Nanobody variants against archaeal Alba

The target is the archaeal DNA/RNA-binding protein Alba: MSEASEAVVLIGRKPTMNYVLATTMPLSEGKTVVLKARGRAISKAVDVAQVVTRRFVQDAEIQSVSIGTEEGRVGQDGRPRSVSTIEIRIAPKKSSAKKK

The starting nanobody, numbered sequentially along its chain, is: QVQLVESGGGLVQAGGSLRLSCAASGSTSSILFMGWYRQAPGKQRELVAAIIRNVPGMYADSVKGRFTISRGNAKNTVYLQMNSLSVEDTAVYYCAALLDGVSIASVLDEDGLYWGQGTQVTVSS

Predicted complex (target, then binder):
């Protein structure tokens, strides 16, 4: 009970299906999944969350969505590169799994 | 330790159908998912369809509505029914499996999967 079972999926350039599979597996085992994405990958992260909860693990729910900004490293000419971020937390619904 | 054996590949005309089979042997009770990947000449291997215990089949966008993944009666076999085939479906098709207790990142990196030897599917126009 001291550690929650969480899996982190970093959304990158692979096809959406790969992330859907990587998210669905731990959810089907009762784990919480945190999707993380930056910049252009944010739309894909939202797509993954929706596909997983609507089609594959329908007794899972999106618990929270957090947006933010990640400051990039500043080069020698002082040009900062900030990027938008998202974290989407998905977990099984406790009440929908009662058959025990 | 799991071994995977594919079968059912071959030559088919465009618009036709094929059914691939993948039989798993060894420590099969530990299998978390089974899936099909394909690799066309000069292209990277891509995930086509996958099935996890108690979850509907998952499909790449390029095959949705045409391909169906299913399990056989003996839980150690999966099938890929491929309908409305086109020349773009020509590839070597690989069965893959992931066992319980392996890192979930293995799917993303294709590391730690068990692989079959592959079966050729050729679609002629």
């Amino acid at each position: 009970m001291s550690e929650a079972s969480e899996a982190v999926v970093l959304i990158g350039r692979k096809p959406t299906m790969n992330y859907v599979l990587a998210t669905t597996m731990p959810l089907s085992e009762g784990k919480t999944v945190v999707l993380k994405a930056r910049g252009r990958a944010i739309s894909k992260a939202v797509d993954v969350a929706q596909v997983v909860t609507r089609r594959f693990v329908q007794d899972a729910e999106i618990q929270s969505v957090s947006i933010g900004t990640e400051e990039g490293r500043v080069g020698q000419d002082g040009r900062p590169r900030s990027v938008s971020t998202i974290e989407i937390r998905i977990a099984p619904k406790k009440s929908s799994a009662k058959k025990k | 330790q799991v071994q995977l054996v594919e079968s059912g590949g071959g030559l088919v005309q465009a618009g036709g159908s094929l059914r691939l089979s993948c039989a798993a042997s060894g420590s099969t009770s530990s299998i978390l998912f089974m899936g099909w990947y394909r690799q066309a000449p000069g292209k990277q291997r891509e995930l086509v369809a996958a099935i996890i215990r108690n979850v509907p089949g998952m499909y790449a966008d390029s095959v949705k509505g045409r391909f169906t993944i299913s399990r056989g009666n003996a839980k150690n076999t999966v099938y890929l029914q491929m309908n409305s085939l086109s020349v773009e479906d020509t590839a070597v098709y690989y069965c893959a499996a992931l066992l319980d207790g392996v890192s979930i990142a293995s799917v993303l990196d294709e590391d730690g999967l068990y692989w079959g030897q592959g079966t050729q599917v050729t679609v002629s126009s």

All structures and outcomes here are computed predictions, untested by experiment.

Q: What does G to M at position 57, in the nanobody's CDR2, do?

A: The variant scores below the starting design, which remains the current lead. G57 only grazes target F56, and with methionine the nanobody cannot be placed reliably. The loop may need glycine's small size or flexibility.

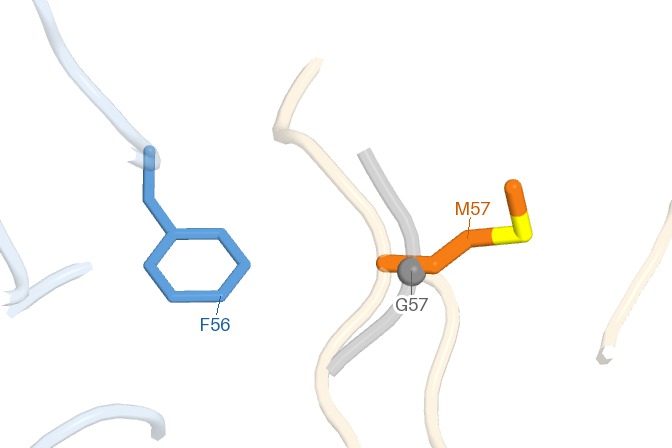
G to M at position 57 on the earlier pose, with the old residue gray, the new one orange and target F56 blue. Only one of the repeated predictions is pictured each time, with dashes for its possible hydrogen bonds; only those that persist from model to model count as bonds in the text.

Q: How does D to R at position 100, in CDR3, fare?

A: It scores above the start and becomes the current lead. Aspartate puts a negative charge near target E29, whereas arginine forms a salt bridge with it. Replacing repulsion with attraction likely explains the gain.

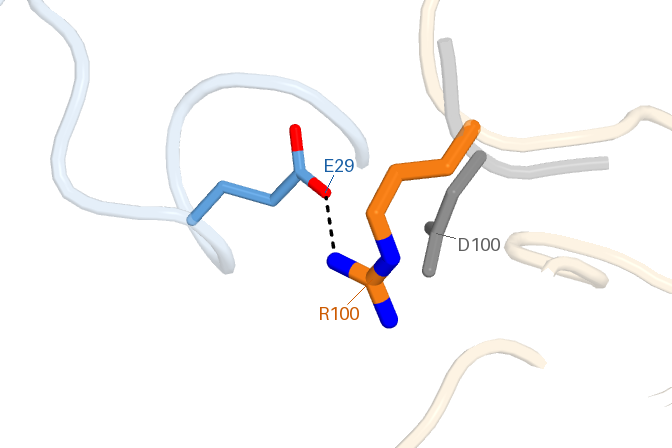
D to R at position 100, beside target E29.

Q: What about two CDR1 substitutions, L to F at position 32 and F to L at position 33?

A: The pair scores below the current lead. Position 32 keeps target M25 but trades E29 for S28, while position 33 keeps target L21 and loses M25. Binder I104 gains target V9, and binder I52 loses target L21. Thinner cover of this hydrophobic helix face may be the cost, though neither substitution is tested alone.

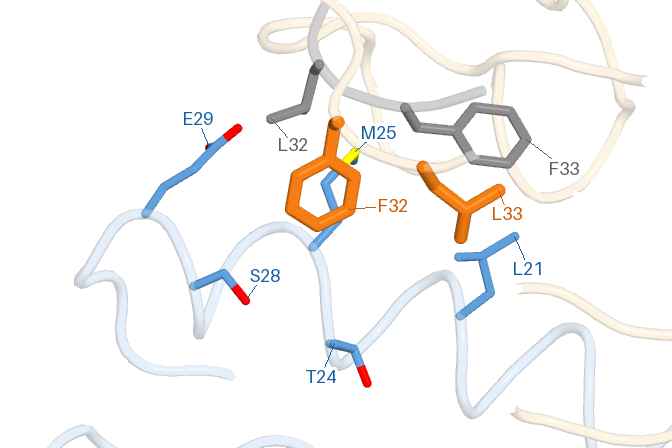
L to F at position 32 and F to L at position 33, with target L21, M25, S28 and E29.

Q: What follows from I to Q at position 52, in CDR2?

A: This variant lands far below the current lead. Isoleucine rests against target L21, T24 and M25, and glutamine leaves the pose uncertain. A polar amide probably suits this largely nonpolar patch poorly.

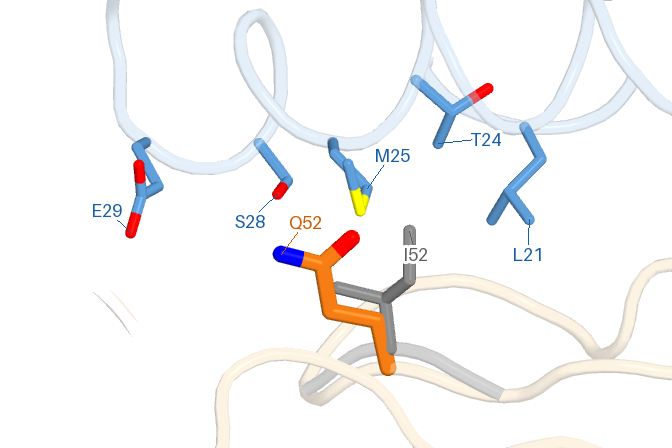
I to Q at position 52 on the earlier pose, with target L21, T24 and M25.

Q: How does L to Y at position 98, in CDR3, compare?

A: It scores about level and is not kept. Both side chains lie against target M25. Other CDR3 residues gain target A7, V9 and A22, while binder L47 loses target N18 and L21, and binder A50 also loses L21. These shifts may cancel out.

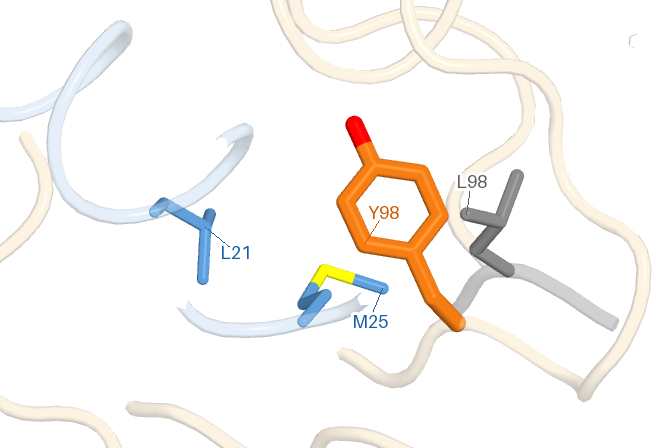
L to Y at position 98, near target L21 and M25.

Q: What if CDR3 takes both R to T at position 100 and L to E at position 108?

A: The result is far below the current lead, with no dependable pose. In the lead, R100 pairs with target E29, while L108 nestles among target K14, N18, Y19 and A22 and makes a backbone hydrogen bond to K14. Disturbing either site could be responsible.

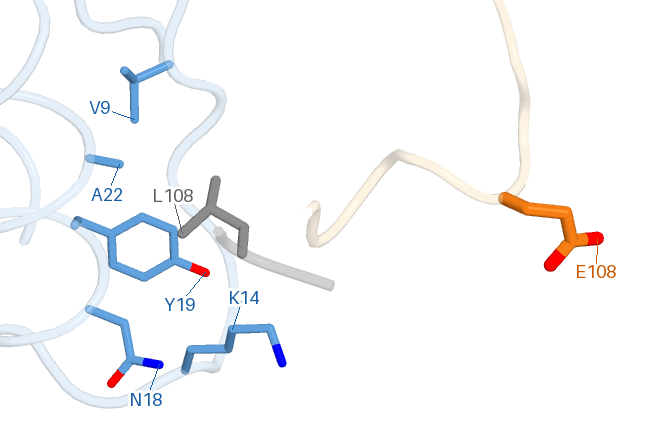
L to E at position 108 on the earlier pose, with target K14, N18, Y19 and A22.

Q: And F to M at position 33, in CDR1, with L to V at position 108, in CDR3?

A: Together they roughly match the current lead, which stays. M33 holds target L21 but not M25. V108 retains target K14 and Y19, loses A22, and makes its backbone hydrogen bond to N18. The salt bridge from R100 disappears, but new contacts, including a hydrogen bond from binder E110 to target N18, may compensate.

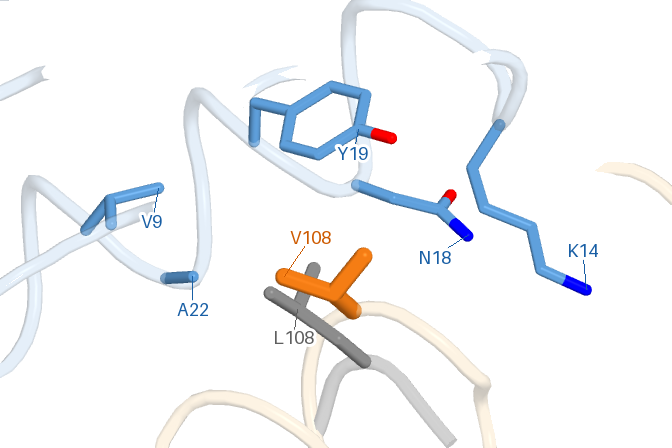
L to V at position 108, with target K14, N18, Y19 and A22.

Q: What comes of L to T at position 98 with L to D at position 108, both in CDR3?

A: The variant scores about even and is set aside. T98 still meets target M25, and D108 exchanges much of leucine's packing for a salt bridge with target K14 and a hydrogen bond to N18. Target E29 loses its salt bridge but gains a backbone hydrogen bond from binder G101, and binder I104 leaves target A22 and P26. Gains and losses seem to balance.

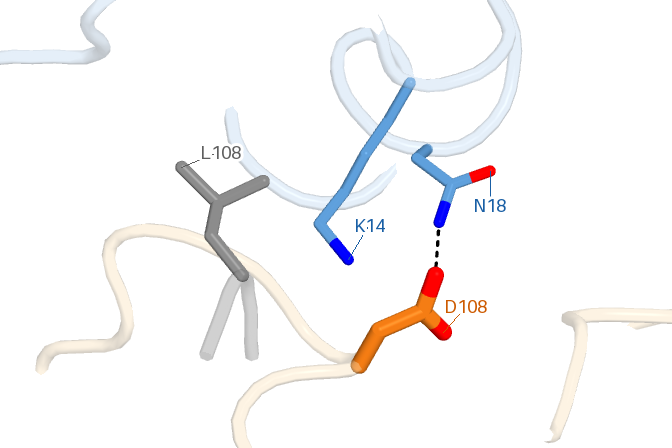
L to D at position 108 by target K14 and N18, with the old binder laid onto the new pose.

Q: How does L to G at position 108 fare?

A: It scores far below the current lead, and its placement is unreliable. Glycine has no side chain to fill the space among target K14, N18, Y19 and A22, and it may also loosen CDR3.

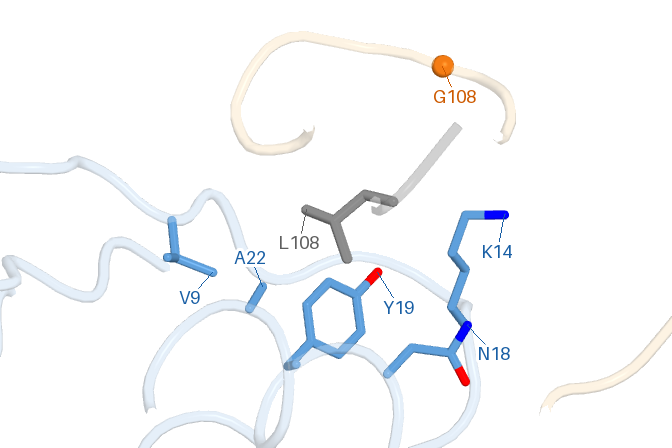
L to G at position 108 on the earlier pose, with target K14, N18, Y19 and A22.

Q: What does R to G at position 100 do?

A: The design drops below the current lead. Glycine cannot form arginine's salt bridge with target E29, and no trustworthy pose emerges. The lost attraction or a floppier CDR3 could account for this.

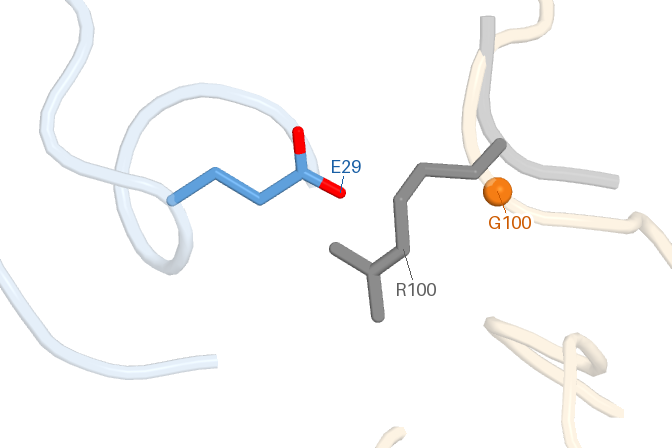
R to G at position 100, beside target E29.

Q: What about P to V at position 56, in CDR2?

A: Valine scores below proline. The proline ring sits against target F56, whereas the variant's pose is uncertain. Since valine is also nonpolar, proline's shape or its restraint on the backbone may be what counts.

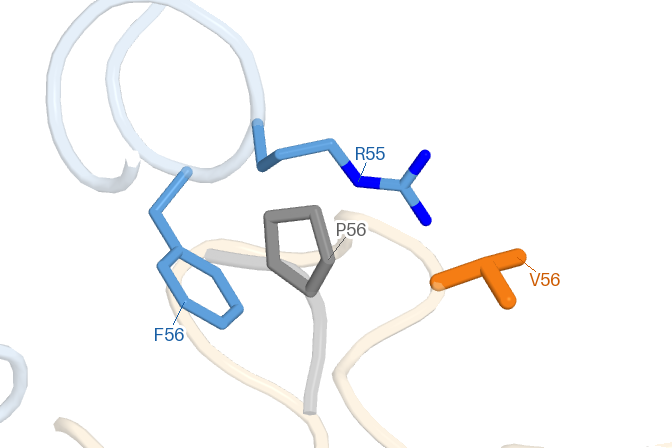
P to V at position 56, near target R55 and F56.

Q: What happens with L to D at position 108 alone?

A: It falls far below the current lead, without a reliable pose. Losing leucine's packing around target Y19 and A22 is a plausible cause. Yet the same aspartate is tolerated alongside T98, so its effect depends on the rest of CDR3, perhaps through how the loop settles.

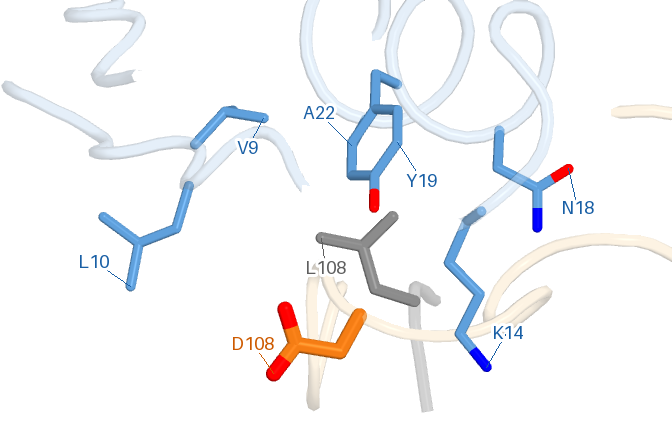
L to D at position 108, with target K14, N18, Y19 and A22.

Q: How do L to K at position 32, in CDR1, and Y to W at position 59, in CDR2, work together?

A: They score below the current lead and leave the pose in doubt. L32 leans on target M25 and E29, while Y59 just brushes target M17. Lysine may sacrifice packing, or tryptophan may be too bulky, but the effects cannot be separated.

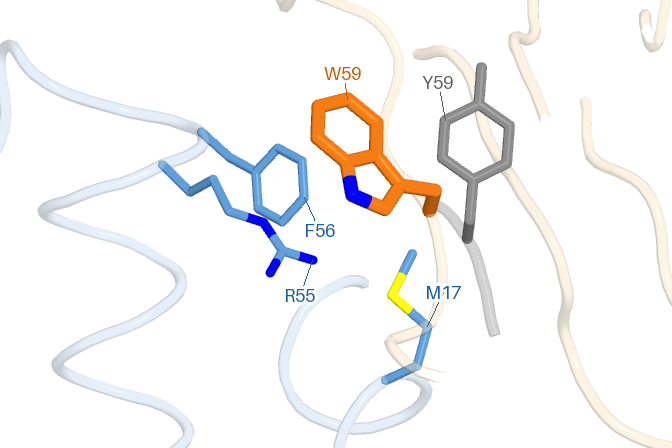
Y to W at position 59, near target M17, R55 and F56.

Q: What about F to M at position 33, in CDR1, with I to T at position 104, in CDR3?

A: This pair scores far above the current lead and replaces it. M33 keeps phenylalanine's contacts with target L21 and M25. T104 keeps target M25 and P26 but gives up A22, which binder V107 picks up. Binder R100 adds packing against target E29, and binder I52 loses target L21. Such modest shifts do not explain so large a gain, and neither substitution can take sole credit.

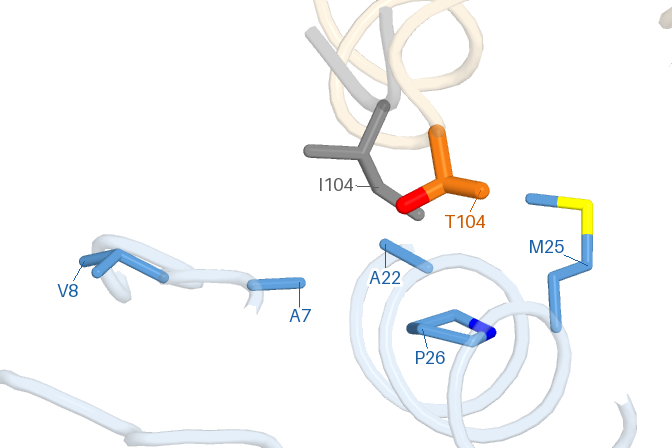
I to T at position 104, with target A22, M25 and P26.

Q: What does L to G at position 98, in CDR3, do?

A: It scores above the current lead and is carried forward. Leucine presses on target M25, which glycine scarcely reaches. R100 loses its packing and salt bridge with target E29, but binder G101 makes a backbone hydrogen bond there. Binder T104 gains a hydrogen bond to the backbone of target V8, and binder L47 meets target M17. Removing bulk may let CDR3 reseat itself.

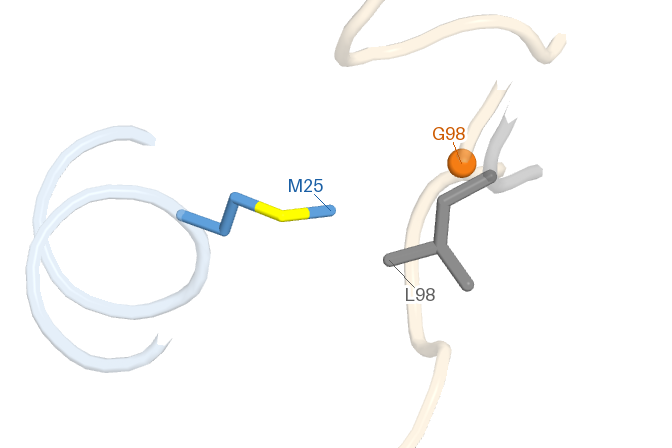
L to G at position 98, beside target M25.

Q: How does M to I at position 58, in CDR2, compare?

A: The two score about the same, so methionine stays. Isoleucine preserves contact with target L21, T24 and F56, although both it and binder L47 lose target M17. That contact appears dispensable here.

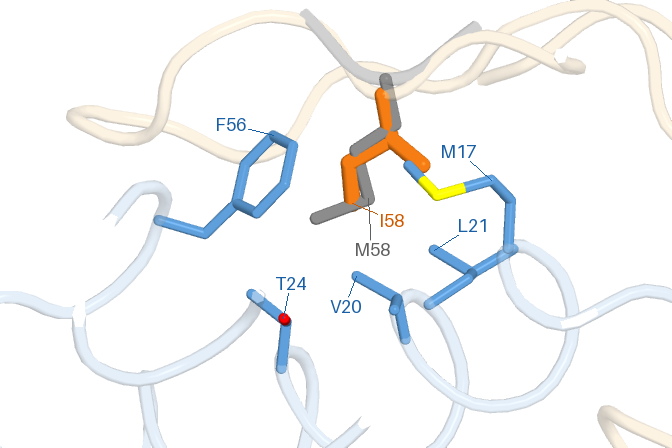
M to I at position 58, with target M17, L21, T24 and F56.

Q: What follows from R to V at position 100?

A: The variant is about level with the current lead, which is retained. Arginine now only skims target E29, as does valine, so there is no salt bridge to lose. Binder I52 and M58 gain target L21 and V20 respectively, without evident benefit.

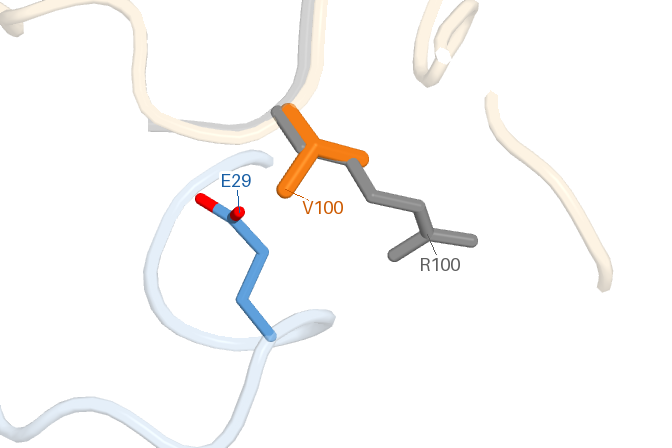
R to V at position 100, beside target E29.

The best design overall carries F to M at position 33, L to G at position 98, D to R at position 100 and I to T at position 104. It scores far above the start, with a confidently predicted interface.

Its sequence is: QVQLVESGGGLVQAGGSLRLSCAASGSTSSILMMGWYRQAPGKQRELVAAIIRNVPGMYADSVKGRFTISRGNAKNTVYLQMNSLSVEDTAVYYCAAGLRGVSTASVLDEDGLYWGQGTQVTVSS

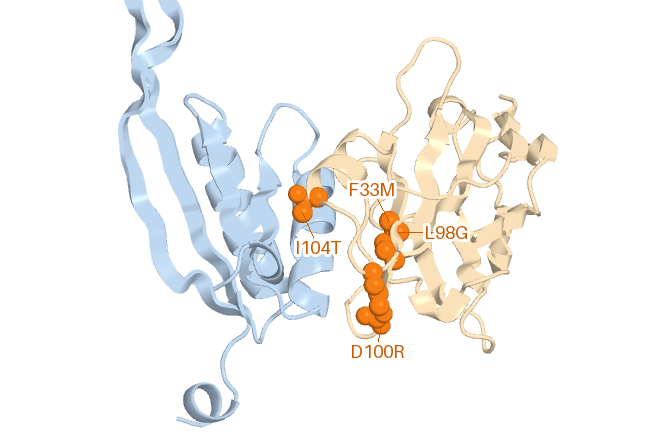
The final complex, with Alba pale blue, the nanobody pale orange and side chains that differ from the start as orange spheres.

The predictions favor a nonpolar surface over Alba's helical residues L21, T24, M25 and F56, supplied by binder L32, M33, L47, A50, I52, V55, P56, M58 and V107. Isoleucine also serves at position 58, but glutamine at 52, valine at 56 and methionine at 57 are disfavored.

In CDR3, they favor glycine at 98 in the company of M33 and T104, where the threonine can both pack and hydrogen bond to the backbone of target V8. Leucine is the dependable choice at 108, against target K14, N18, Y19 and A22. Glycine there is best avoided, and valine and aspartate hold level only in the pairings tried. Near target E29, the predictions favor avoiding a negative charge at position 100. Arginine helps while it forms the salt bridge, and valine does about as well once the backbone of binder G101 engages E29 instead.